Side-chain changes in a minibinder against sigma-70 region 4

The starting design was a helical minibinder of 91 residues with no well-defined placement on its target, region 4 of a sigma-70 protein from Micromonosporaceae. All structures and effects reported here were predicted by a structural model and, however plausible, have not been confirmed by experiment.

Target sequence: MSRRDIFTDVAAILHPIPQPREAGDEDHEGFLEGRHQATEEQRQAEENLRLAWEEGGQDPLIGALAAARRAKEEAEQRIRELLAYGREFVQPRPYTLGDLAAAAGMSISGVRTAYGHRDADAVATATGGKPREWRAPDPDDGKAST

Starting binder sequence: SAPVEAMKAAIRRMLAAFFADPKLEPDTFVEFMNGFNRYLNNSSKYTPAEKEELRAFFREVMRPGMRARFPRKDASGAGGRLGRLLRRARR

Structure prediction before any mutation:
């Protein structure tokens, strides 16, 4: 408590300790266990930030920002892949644009433009599935519309 | 114990592979270490004491790998901006 520094502060930002929502929550057994686990995670993260500085010269704030940016980019890519999956791979009917938009926190028009061919390719590789539009341009089948 | 010794062997192999990656960036190893801590925290294979032993072992193996892979570039060592900040914060 008496010694707070950048490692402690960055660890606290990355691994916040749960706060009670209302009076009495802090006495609940499940809340206390969750608070203990969060405290341990924060302490472990602080140790790792110090080790990275001591052994590898990594600035804890700059490193945490870079990691957070990568996590953001990865989450955005995962959203694009999940949208591609729900629209192009799910049988017998695709998920509606409205449901996907609500879940992804974007507009319906946003969903339509969020993913492209590369995202569908990544989903096909990951799942082994075939996208709906992949089957549509079969040149030797004149009955594709029916 | 046998599970602990098997995990120590796996840690050595995993960290050797980690530091051998030519594209390894310095800022990814904190996330790698945090990932291992999360694995242990969620595991039922080890007692709490065994988990602490494995965490300490992980750090012990990691330390020389970090020094070899990311040798200090500044001749001043801990005299960079962060080192100056930490000295001021002690006051």

Each variant was made from, and compared with, the best design so far, called the incumbent. The first combined T28N in binder helix 2 with L82G in helix 4. Without a settled pose, no target partners could be assigned to Thr28, Leu82 or any other starting residue. Predicted binding was reduced, and the placement stayed uncertain. Glycine removes a nonpolar side chain and tends to loosen helices, which may have contributed.

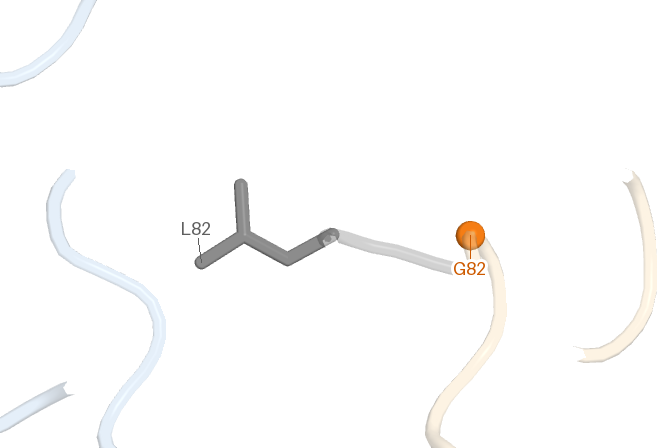
L82G, with the old binder laid onto the new pose, the old side chain gray and the new one orange; target residues, blue in close-ups, are too distant to be drawn. The close-ups each come from a single predicted structure, whose polar contacts are dashed; the text goes by what most predictions agree on, which may be fewer bonds.

N41Q lengthened the binder's Asn41, in helix 2, by one methylene while keeping its amide. The change was computed to be unfavorable. No reliable contacts emerged to explain why.

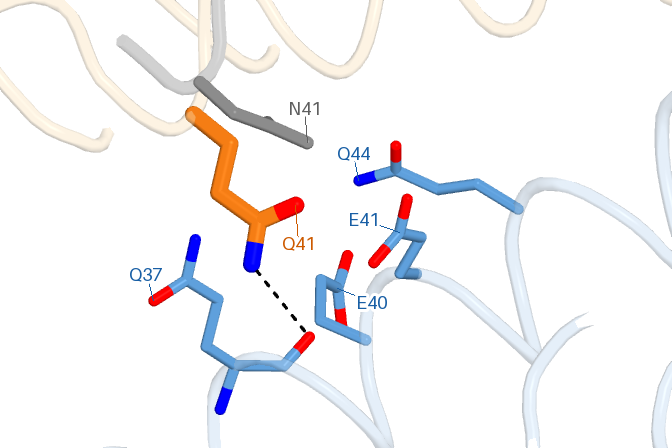
N41Q with target residues Gln37, Glu40, Glu41 and Gln44.

N34H put an imidazole in place of the amide of Asn34 in helix 2, while R63N shortened and neutralized Arg63 in helix 3. This variant was predicted to bind more weakly and remained poorly placed. Losing a positive charge may have been costly against a target rich in acidic residues.

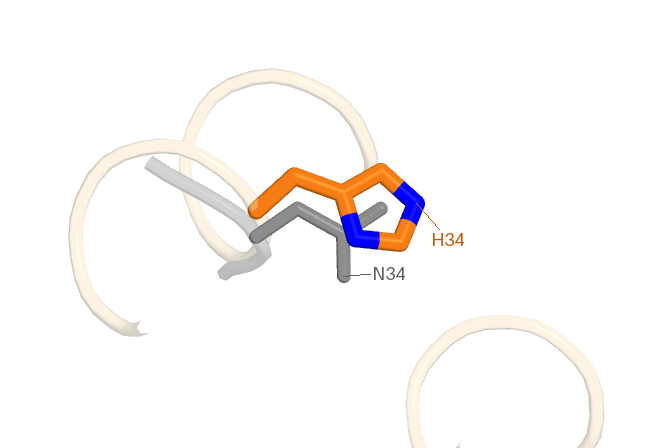
N34H, with the old binder laid onto the new pose and no target residue near enough to draw.

R63A and R67L replaced Arg63 and Arg67 of binder helix 3 with nonpolar residues. Together they were expected to hurt, and the pose was still unresolved. Alanine and leucine both suit helices, so lost charge seemed a likelier cause than a disrupted fold.

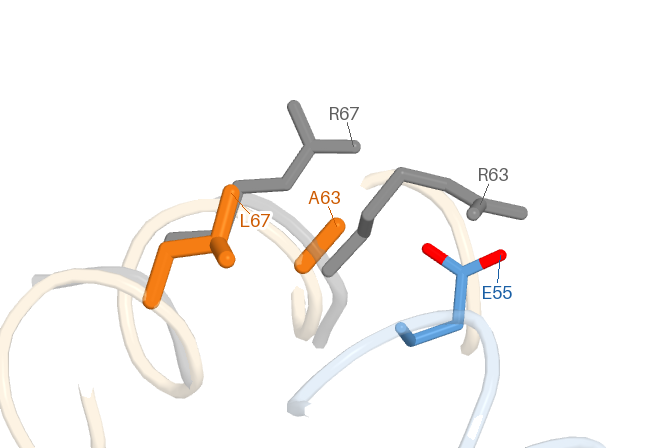
R63A and R67L with target Glu55, the old binder laid onto the new pose.

The next variant extended Asn37 in helix 2 through N37Q and made the loop residue Arg72 aromatic through R72Y. It was expected to be a weaker binder. With no dependable interface, the effects of amide reach and lost charge could not be separated.

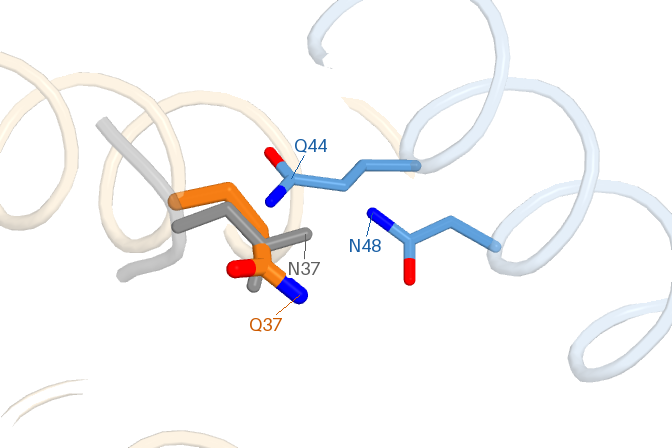
N37Q with target Gln44 and Asn48.

N34Y placed a bulky ring on helix 2, and R59D reversed the charge of Arg59 on helix 3. Predicted binding was reduced, again without a clear pose. The new carboxylate may have been repelled by the acidic target, although the tyrosine could also have been responsible.

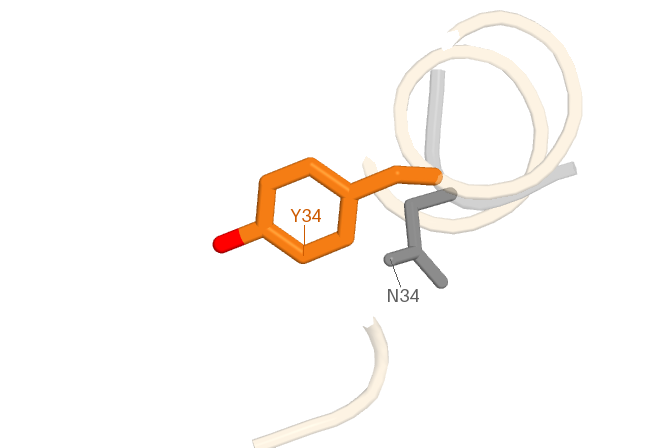
N34Y, with the old binder superimposed on the new pose and no target residue within drawing range.

V30L enlarged Val30 and M33N made Met33 shorter and polar, both in binder helix 2. The pair was computed to be unfavorable, and the binder stayed unsettled. Asparagine offers less nonpolar surface than methionine and forms helices less readily, which was one possible cause.

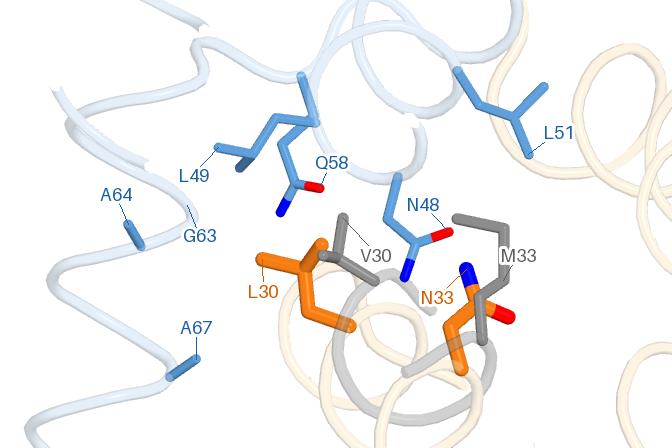
V30L and M33N with target Asn48, Leu49, Leu51, Gln58, Gly63, Ala64 and Ala67.

F29L, which removed the ring of Phe29 in helix 2, was tried alongside N34Y. The variant was predicted to bind more weakly and had no defined placement. Every variant with a ring at position 34 had lost ground, suggesting a preference for the small amide, but each also carried another change.

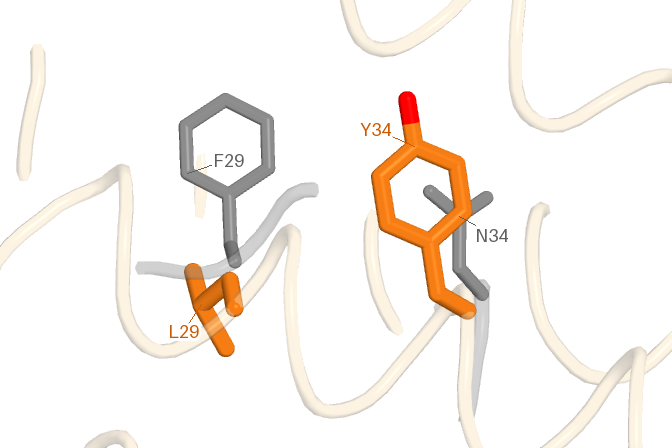
N34Y and F29L, with the old binder laid onto the new pose and no target residue close enough to show.

V30K gave the nonpolar Val30 site a charge, and N41Y exchanged Asn41 for an aromatic residue farther along helix 2. These changes were expected to hurt. The pose remained ambiguous and offered no explanation, but added positive charge was evidently no guarantee of improvement.

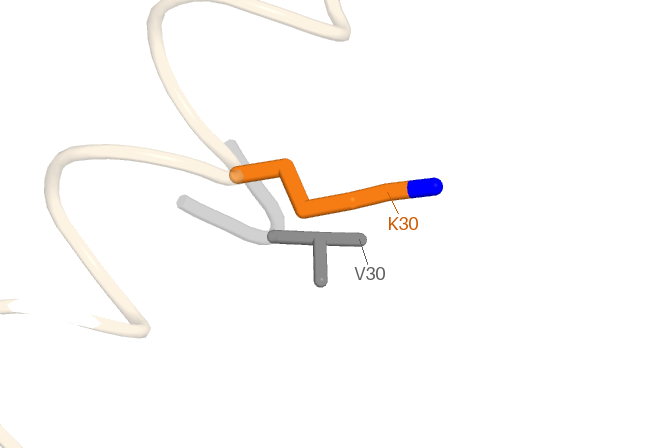
V30K, with the old binder overlaid on the new pose and no target residue near enough to include.

T28Q replaced the branched Thr28 in helix 2 with a longer amide, and M66I replaced the flexible Met66 in helix 3 with a branched hydrocarbon. Neither old residue had an identifiable partner. Predicted binding was greatly improved, and this variant became the incumbent. The binder now took a definite pose, with its Gln28 against target Arg70 and its Ile66 against target Glu55. Glutamine may have supplied reach and a steadier helix, and isoleucine a firmer packing surface, but neither change was tested alone.

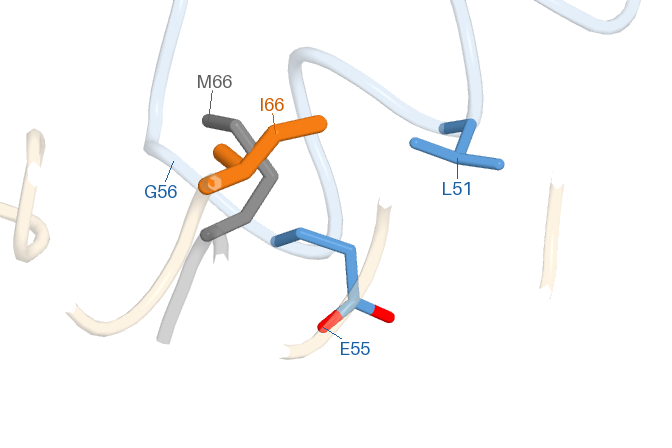
M66I with target Leu51, Glu55 and Gly56.

I66N exchanged the binder's Ile66, which rested on target Glu55, for a polar residue of similar size. The variant was expected to be a far weaker binder, and the defined pose disappeared. This single change suggested that position 66 needed nonpolar packing, perhaps against the methylenes of Glu55, or that it tolerated a poor helix former badly.

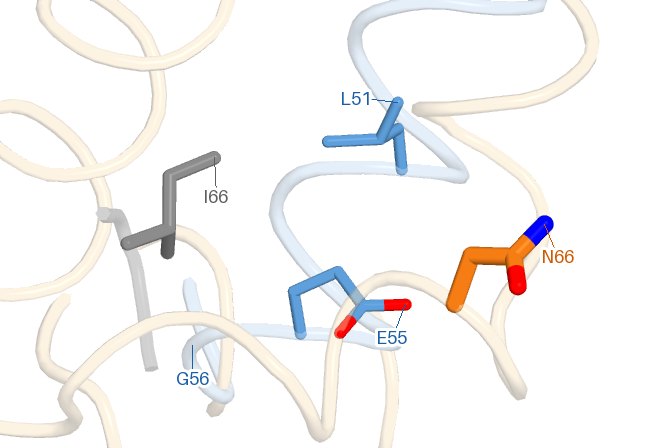
I66N with target Leu51, Glu55 and Gly56, the variant laid onto the earlier design's pose.

R59S and R67Y both altered binder helix 3. Arg59 had formed a salt bridge with target Glu47 and lain against target Leu51, while Arg67 had both packed and paired its charge with target Glu55. The combination was computed to be strongly unfavorable, and the binder could no longer be placed reliably. Neither serine nor tyrosine can replace a salt bridge, so the helix probably lost its hold on these glutamates.

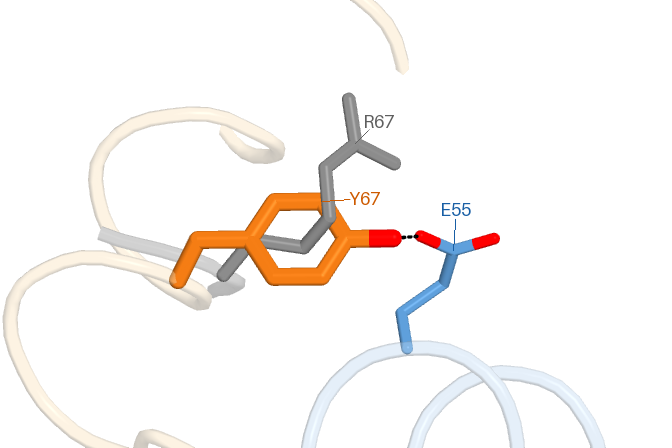
R67Y with target Glu55.

E31P introduced proline into helix 2, where the binder's Glu31 had touched target Ala67. The variant was predicted to bind more tightly and became the incumbent. Pro31 kept the Ala67 contact, while binder Leu82 lost its contacts with target Ile6 and Asp59. Proline often disrupts helices, and the contacts did not explain the gain. A compact, uncharged ring may simply have suited the alanine's methyl group better than a carboxylate did.

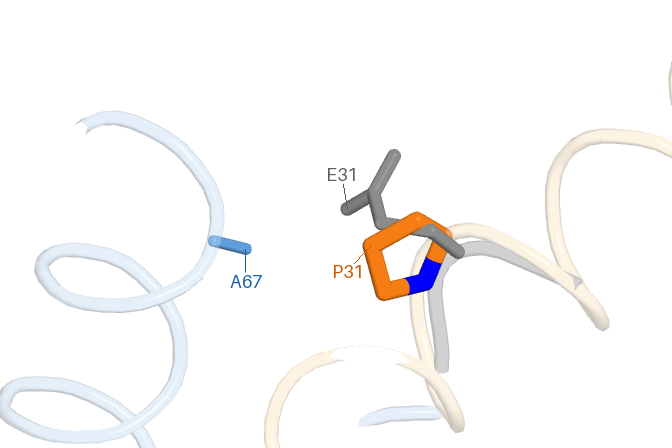
E31P with target Ala67.

F29I and R55I placed isoleucines in helices 2 and 3. The binder's Phe29 had no persistent target partner, whereas its Arg55 lay against target Gln44 and near the like charge of target Arg43. The pair was expected to help, and both changes were carried forward. Ile29 only grazed target Ala52 and Gln58, and Ile55 only brushed Gln44. Elsewhere, binder Glu25 and Asp27 came to rest on target Arg70, and binder Asn37 gained a hydrogen bond to target Asn48. Relief of charge repulsion or a better seating of helix 2 could have accounted for the gain.

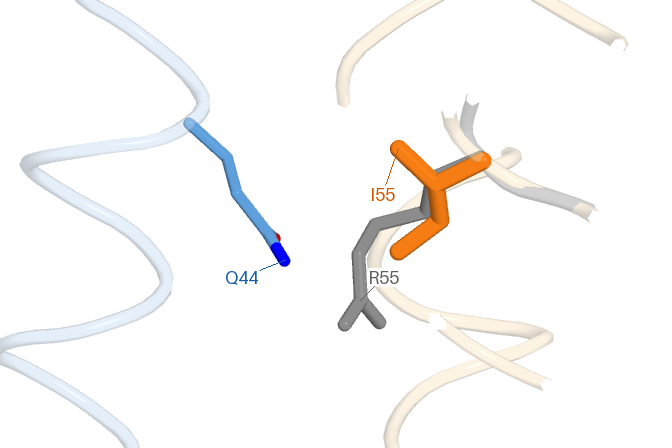
R55I with target Gln44.

E25Q and K73P changed binder loops, where Glu25 lay against target Arg70 and Lys73 made no lasting contact. Predicted binding was essentially unchanged, so the incumbent was retained. Gln25 still met Arg70 and Pro73 found no steady partner, although binder Asp27 lost its packing against Arg70. Neither original charge appeared essential.

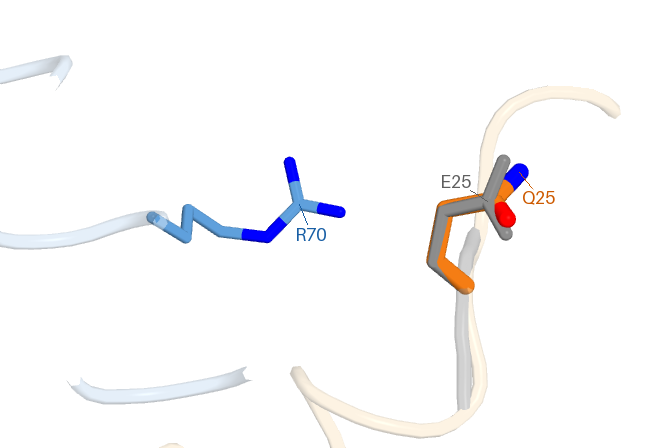
E25Q with target Arg70.

R67M and R72F made two binder arginines nonpolar. Arg67 in helix 3 had lain against target Glu55 in a salt bridge. The loop residue Arg72 had donated hydrogen bonds to the backbone of target Trp53 and Glu54 and covered Gly56 and Gly57. Predicted binding was reduced. Met67 scarcely reached Glu55, Phe72 held no stable contact, and binder Leu82 parted from target Trp53 and Pro60. New packing of binder Ile66 on target Leu51 and binder Arg84 on target Glu54 apparently did not make up for these losses.

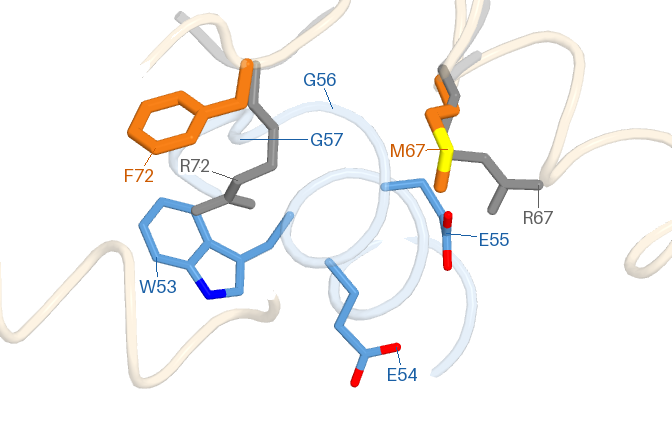
R72F and R67M with target Trp53, Glu54, Glu55, Gly56 and Gly57.

The best design overall carried T28Q, F29I, E31P, R55I and M66I. It had a well-defined modelled interface and was predicted to bind far more tightly than the start.

Final binder sequence: SAPVEAMKAAIRRMLAAFFADPKLEPDQIVPFMNGFNRYLNNSSKYTPAEKEELIAFFREVMRPGIRARFPRKDASGAGGRLGRLLRRARR

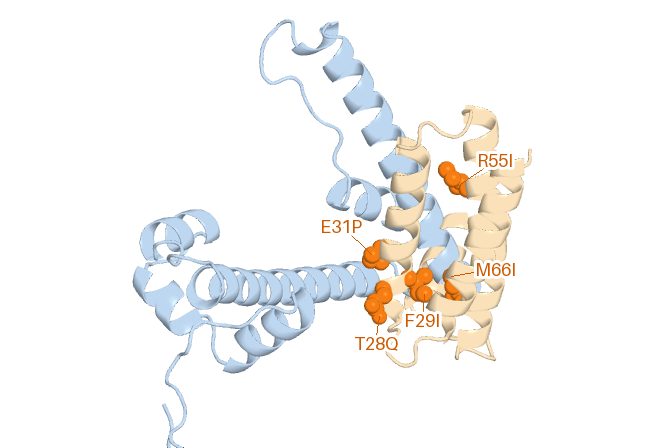
The whole final complex, with the target pale blue, the binder pale orange and the side chains that differ from the start as orange spheres.

Against this target, the predictions favored an interface carried mainly by binder helices 2 and 3. Helix 3 presented long, positive side chains to an acidic surface around target Leu51. Its Arg59 hydrogen-bonded to target Asn48 and the Glu47 backbone, its Arg63 formed salt bridges with target Glu54 and Glu55, and its Arg67 also paired with Glu55. Nonpolar Ile66 packed beside them, and binder Arg72 engaged the backbone at the end of the target helix.

Helix 2 offered a mixed face. Binder Asp27 formed a salt bridge with target Arg70, flanked by binder Glu25 and Gln28. Its nonpolar Val30, Pro31 and Met33 met target Leu49, Ala67 and Leu51, respectively. The short amides of binder Asn34, Asn37 and Asn41 hydrogen-bonded to target Asn48 or Gln44, and binder Arg38 paired with target Glu41. From helix 4, Leu82 added packing around target Trp53 and Pro60, and Leu86 against target Phe7.

The predictions favored keeping this pattern, with isoleucine over asparagine at 66, proline over glutamate at 31 and asparagine over glutamine at 41. Less certainly, because the changes came in pairs, they argued against removing the arginines at 59, 63, 67 and 72, placing a ring at 34, making 30 or 33 polar, or keeping a positive charge at 55 beside target Arg43.